The target is 50S ribosomal protein L29 from Leuconostoc.

Target sequence: MGFYDQKVLADKQKSAQAQLDNIDFKLKKIKGRSVQDLYDQHEIRTLTTQRDRLKIILQQLERQLRHSKSANKHAATQHFVRTNTHQHDL

Starting minibinder sequence: PSIIIRLLDLLLDKAQKDGNPFLISVTKKLKKKAKKKAKKTKKTTKEVMFDIADEFLDTLNEIIDENIDDDNAEAVSASVDLVKFYNQIFQML

Predicted structure:
Amino acid sequence: MGFYDQKVLADKQKSAQAQLDNIDFKLKKIKGRSVQDLYDQHEIRTLTTQRDRLKIILQQLERQLRHSKSANKHAATQHFVRTNTHQHDL
Amino acid sequence: PSIIIRLLDLLLDKAQKDGNPFLISVTKKLKKKAKKKAKKTKKTTKEVMFDIADEFLDTLNEIIDENIDDDNAEAVSASVDLVKFYNQIFQML
């Protein structure tokens, strides 16, 4: 349960991006009003915090996806080298 | 306050089905914190729910900050689910 494949990480990336887009939409709507009451100001602060956290999460998801792709390439290369050491290839 | 605890029970069930130990641990921690906040008798129900939501945000921020350091795909995946859950709670306010 500690290892996630590229599909799971990509699905989470799509989910995080969708949440970010929804937050950006809500922020634009509230900030487009001429007047914001105290509840609106609290909502802006909360949504801004969530947006900033989702951006960090998206950066980590992108890094994890890049590492997963690189690790899969490396593992495939290592398997090819190890197998071909006995059979001599290249 | 009891609706938030029921929603946390649903989230715990999802975390167990997904087999994500970070989400399981965090959800149990959040449930304990929510029960503690719900015991405050001098506040309105809405004030208690805001207190619980603030505690959730603080806990979520700590988890994300602790996992920025690295290569914890389980924690990153759990963070996506936790932000989604927090947004669901916030919409109820």

All structures and binding effects here are computed predictions, so experiments could tell a different story.

## Positions 71, 76 and 81

The binder mutant p.Asp71Glu + p.Val76Ile + p.Asp81Gln ranks far worse than the starting design. Originally, the binder's loop residue Asp71 grazes target Gln64 and His67. On binder helix 4, Val76 rests against target Gln60 and Leu61, and Asp81 forms a salt bridge with target Lys12. The mutant cannot be placed reliably, so its contacts are unknown. Losing the charge at 81 or adding bulk at 76 could each contribute.

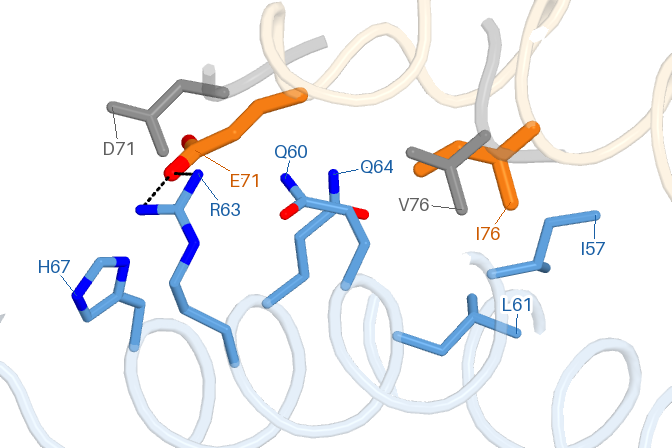
Changes p.Val76Ile and p.Asp71Glu near target Gln60, Leu61, Gln64 and His67, with old side chains in gray, new ones in orange and target residues in blue. These views use one predicted model apiece and draw its polar contacts as dashes; the discussion ignores those that don't recur across predictions.

## Positions 87 and 90

Combining p.Asn87Leu + p.Phe90Gly is predicted to be damaging. Both sit late in binder helix 4, where Asn87 brushes target Lys26 and Gln50, and Phe90 covers target His42, Glu43 and Thr46. No trustworthy binding arrangement emerges. Leucine may suit its polar neighbors poorly, and glycine both removes the ring and can loosen a helix, but their effects are not separated.

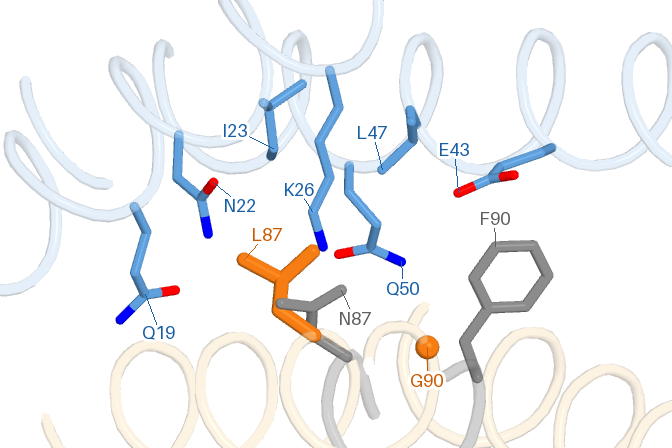
Changes p.Asn87Leu and p.Phe90Gly near target Lys26, Glu43 and Gln50.

## Position 77

With p.Ser77Asp, the design ranks worse. Ser77, on binder helix 4, lies against target Tyr4 and Lys12. Although aspartate could in principle pair with that lysine, the mutant's placement is uncertain. Perhaps a larger, charged group fits badly beside the target's aromatic ring.

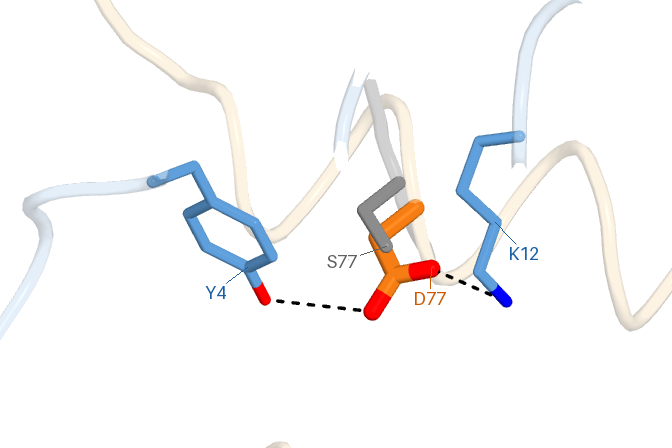
Change p.Ser77Asp beside target Tyr4 and Lys12.

## Position 90

The change p.Phe90Pro leaves the ranking about the same and is not kept. The binder's phenylalanine contacts with target His42, Glu43 and Thr46 disappear, and proline makes no lasting ones of its own. The ring therefore seems dispensable here, and its loss alone is unlikely to explain the p.Asn87Leu + p.Phe90Gly result. Proline may be tolerated because the helix is nearly at its end.

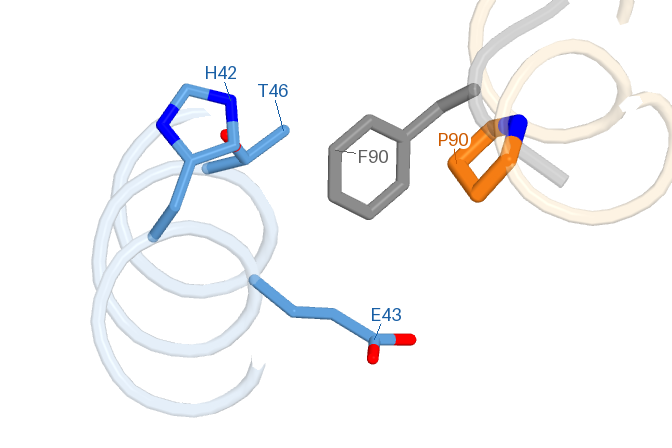
Change p.Phe90Pro opposite target His42, Glu43 and Thr46.

## Positions 20, 69 and 71

The mutant p.Asn20Glu + p.Asp69Glu + p.Asp71His is predicted to destabilize the complex. All three are binder loop positions. Asn20 originally hydrogen-bonds to target Tyr4, Asp69 has no consistent partner, and Asp71 only skims target Gln64 and His67. Disturbing the Tyr4 bond is one possible cause, but without a dependable model of the mutant complex, no single change can be blamed.

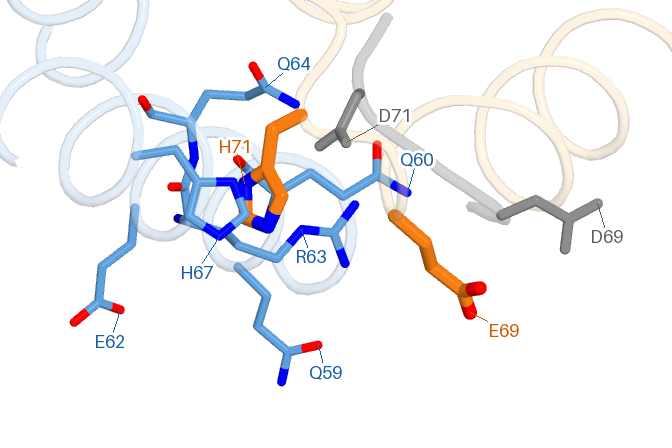
Changes p.Asp71His and p.Asp69Glu near target Arg63, Gln64 and His67, with the mutant overlaid on the earlier design's pose.

## Position 76

On its own, p.Val76Trp ranks far worse. The compact valine on binder helix 4 fits against target Gln60 and Leu61, whereas the tryptophan mutant finds no convincing way to dock. The likely problem is too little room for an indole ring, which would also fit the poor showing of the mutant containing Ile76.

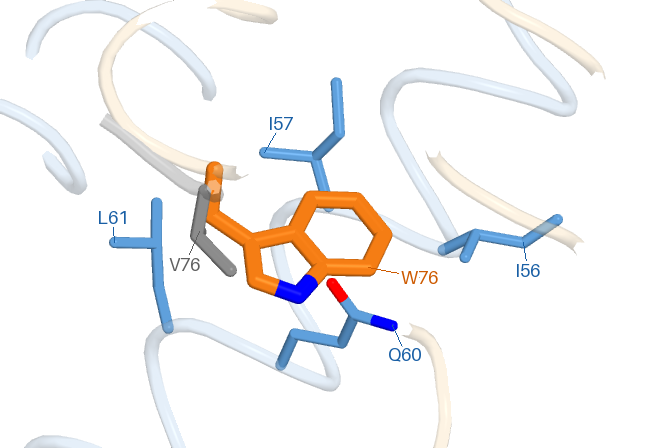
Change p.Val76Trp near target Ile57, Gln60 and Leu61, with the mutant overlaid on the earlier design's pose.

## Position 86

The change p.Tyr86His is predicted to stabilize the complex, and this mutant becomes the running best. Tyr86, on binder helix 4, leans on target Thr46 and Gln50. Histidine gives up Thr46 but stays against Gln50 and hydrogen-bonds to it. Its smaller ring probably puts a nitrogen where the glutamine amide can use it.

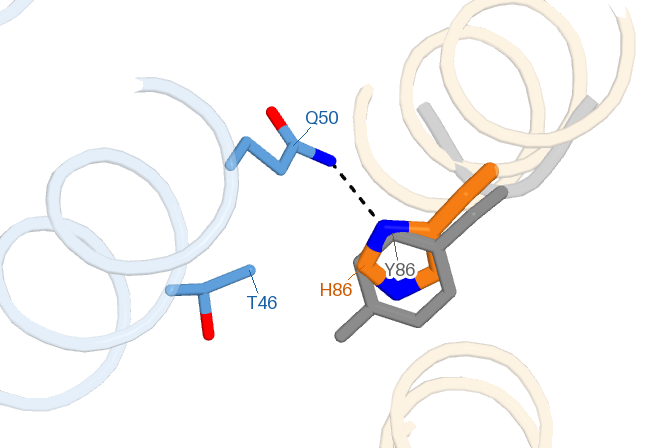
Change p.Tyr86His beside target Thr46 and Gln50.

## Positions 65 and 90

Adding p.Asp65Asn + p.Phe90Tyr is predicted to be advantageous, and both changes carry forward. Asp65, on binder helix 3, had a salt bridge with target Arg53 at the start but has no regular partner in the running best. Asn65 makes light contact with that arginine. The binder's Tyr90 keeps the ring contacts with target His42, Glu43 and Thr46, and adds hydrogen bonds to His42 and the Glu43 backbone. A hydroxyl plausibly suits this polar patch, though either change could supply the gain.

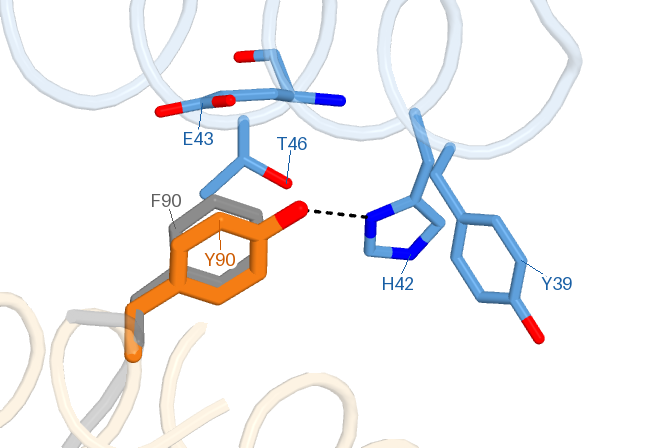
Change p.Phe90Tyr against target His42, Glu43 and Thr46.

## Positions 46, 64 and 76

The combination p.Lys46Thr + p.Ile64Leu + p.Val76Thr is predicted to be tolerated, ranking about level with the running best, and is not adopted. On binder helix 3, Thr46 loses the lysine's contact with target Tyr39, while Leu64 keeps target Arg53 and trades Ile57 for Ile56. The binder's Thr76 forms hydrogen bonds to target Gln60 and Gln64. Other contacts shuffle too, with binder Ile68 leaving target Ile57 and Gln60, so gains and losses may cancel.

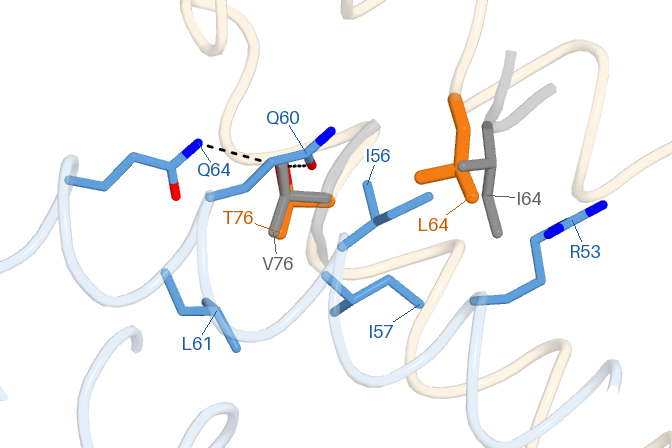
Changes p.Val76Thr and p.Ile64Leu along target Arg53, Ile56, Ile57, Gln60 and Gln64.

## Positions 21 and 73

With p.Pro21Asp + p.Ala73Pro, the design ranks better and becomes the running best. Position 21, on binder helix 2, has no persistent target contact in either form. At the start of binder helix 4, Ala73 rests on target Tyr4, whereas Pro73 only grazes target Leu9 and Gln64. Binder Asn61 also loses its hydrogen bond to target Arg53, so the contacts do not explain the gain. Both aspartate and proline can suit a helix's first turn, which might help the binder hold its shape.

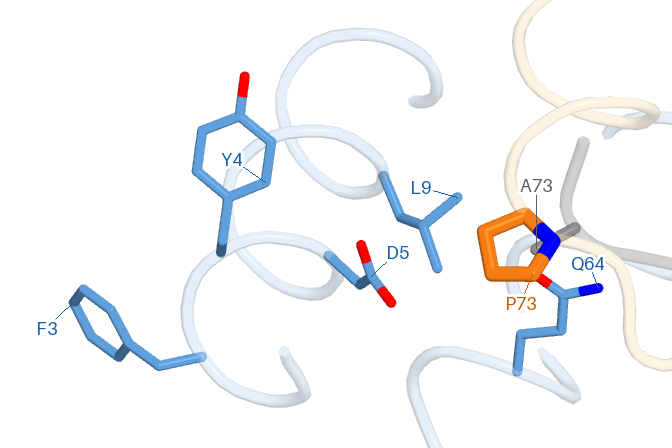
Change p.Ala73Pro near target Tyr4, Leu9 and Gln64.

## Positions 70, 72 and 84

The mutant p.Asp70Lys + p.Asn72Asp + p.Lys84Glu is predicted to stabilize the complex, and all three changes are kept. In the binder loop, position 70 retains its backbone hydrogen bond to target Gln60, and position 72 still brushes target Gln64. On helix 4, Glu84 stays against target Gln19 without the lysine's backbone hydrogen bond.

Elsewhere, binder Asp18 gains contact with target Val8 and a salt bridge with Lys12, and binder Asn61 regains its bond to target Arg53. Binder Lys46 and Phe50 lose their contacts around target Tyr39 and His42. A more negative binder surface near target Lys12 may help, though no change is tested alone.

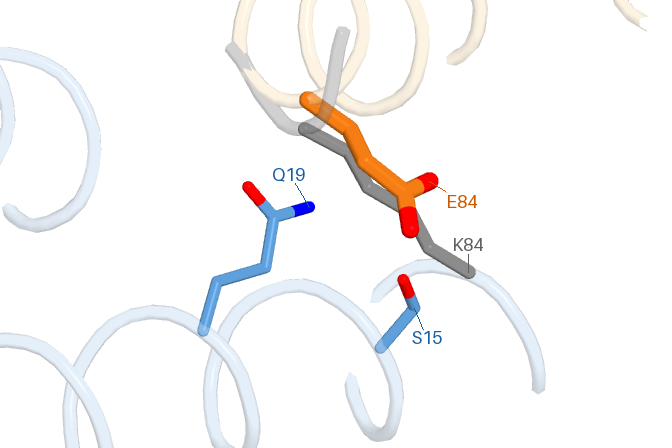
Change p.Lys84Glu beside target Ser15 and Gln19.

## Position 76

Made alone on the running best, p.Val76Thr ranks better and is carried forward. The binder's threonine keeps valine's contact with target Leu61, reaches target Gln64, and hydrogen-bonds to both Gln60 and Gln64. Binder Ile68 and Val83 also gain contacts. Threonine is about the size of valine, so it probably satisfies the glutamines without the crowding suspected for larger residues. Its earlier neutral showing may reflect the accompanying changes or the different background.

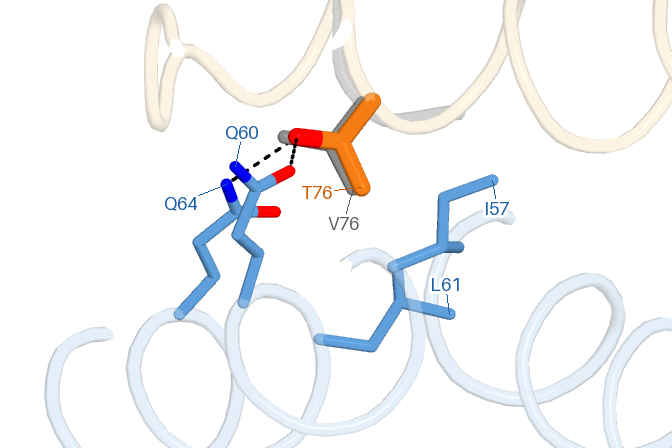
Change p.Val76Thr among target Ile57, Gln60, Leu61 and Gln64.

## Positions 80, 81 and 83

Together, p.Val80Leu + p.Asp81Glu + p.Val83Ala are predicted to be strongly damaging. All lie mid-way along binder helix 4. Leu80 still meets target Lys12 and Ala16 but loses the backbone hydrogen bond to Gln19, and Glu81 preserves the Lys12 salt bridge. Ala83 retains a backbone hydrogen bond to target Gln50 but loses valine's packing against Gln50, Arg53 and Leu54.

The binder shifts, and its Asp18 parts from target Val8 and Lys12. Adding bulk at one spot while removing it a turn away may unseat the helix.

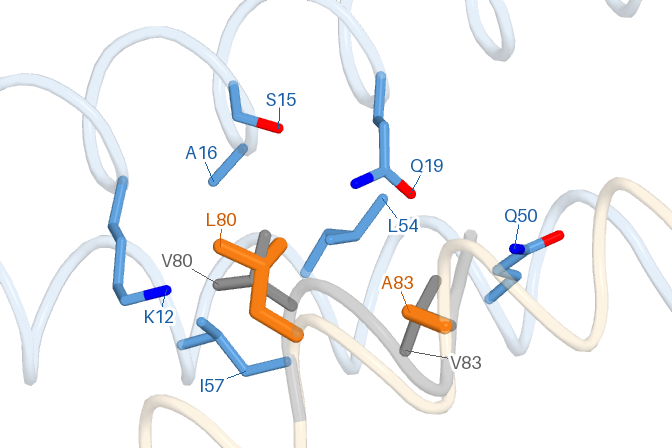
Changes p.Val80Leu and p.Val83Ala facing target Lys12, Ala16, Gln19, Gln50 and Leu54.

## Position 14

The change p.Lys14Gln ranks worse than the running best. On binder helix 1, either residue makes only glancing contact with target Lys12. Removing a positive charge beside a lysine sounds helpful, so local chemistry does not explain the result. Farther away, some contacts form, while binder Asn65 loses its hydrogen bond to target Arg53 and binder Ile68 leaves target Arg53 and Ile57.

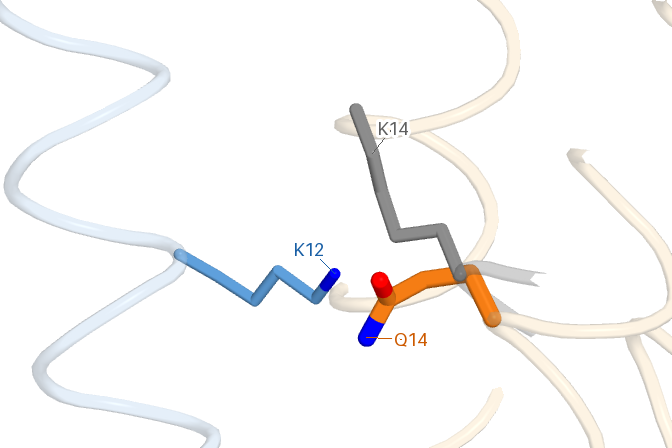
Change p.Lys14Gln near target Lys12.

## Position 79

Introducing p.Ser79Leu is predicted to destabilize the complex severely. Serine and leucine on binder helix 4 both lie against target Ile57, so the larger side chain finds no new partner. Binder Asp18 loses target Val8 and Lys12, binder Asn65 loses its bond to target Arg53, and binder Lys14 comes close to the like-charged target Lys12. Leucine probably acts as a wedge, despite having a hydrophobic neighbor.

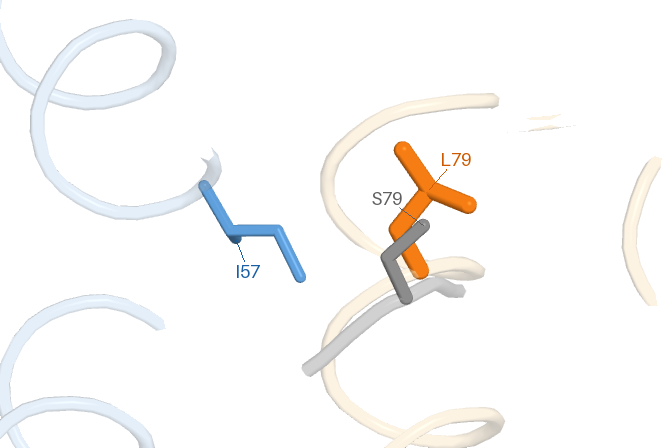
Change p.Ser79Leu against target Ile57.

## Position 46

The mutant p.Lys46Ile ranks worse. Neither side chain on binder helix 3 keeps in contact with the target, yet binder Ile68 loses its backbone hydrogen bond to target Gln60, and binder Val83 loses its hold on target Gln50. The effect appears indirect, and the contacts do not reveal its cause.

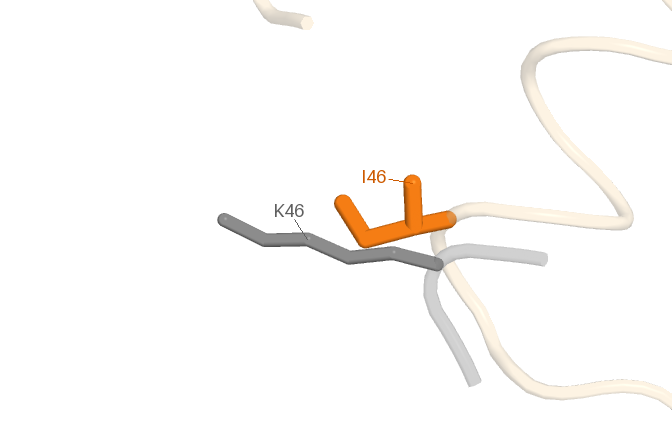
Change p.Lys46Ile, with the old binder overlaid on the new pose and no target residue near enough to draw.

## The resulting design

The overall best carries p.Pro21Asp + p.Asp65Asn + p.Asp70Lys + p.Asn72Asp + p.Ala73Pro + p.Val76Thr + p.Lys84Glu + p.Tyr86His + p.Phe90Tyr. It ranks far better than the start, and its interface is predicted with confidence.

Final sequence: PSIIIRLLDLLLDKAQKDGNDFLISVTKKLKKKAKKKAKKTKKTTKEVMFDIADEFLDTLNEIINENIDKDDPEATSASVDLVEFHNQIYQML

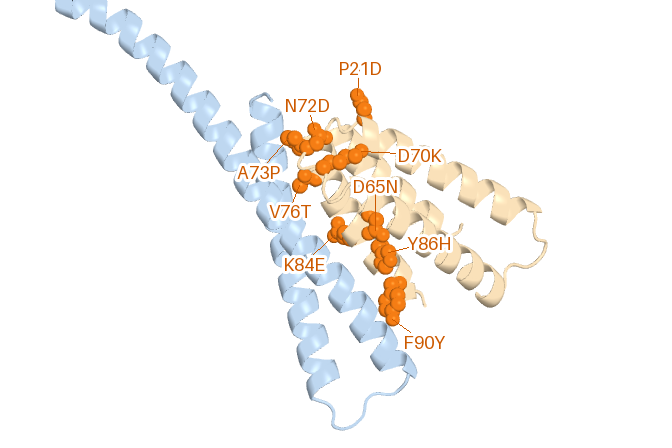
The whole final complex, with the target in pale blue, the binder in pale orange and side chains that differ from the start as orange spheres.

## What this target wants

The predictions favor a close-fitting binder helix 4 with compact side chains at its center: Ser79 against target Ile57, Val80 against target Lys12 and Ala16, and Val83 against target Leu54. Hydrogen-bonding groups belong on either side. The clearest cases, each tested alone, are binder Thr76 for target Gln60 and Gln64, and binder His86 for target Gln50. Binder Tyr90 suits target His42, although a ring there appears optional.

Around that helix, the modelled interface places the binder's acidic Asp18 and Asp81 at target Lys12, its Asn61 and Asn65 amides at target Arg53, and its hydrophobic Ile68 over target Ile56 and Ile57.

The predictions argue against bulk at binder positions 76 and 79, aspartate at 77, and resizing 80, 81 and 83 together. They also favor leaving binder Lys14 and Lys46 in place, even though neither makes much direct contact.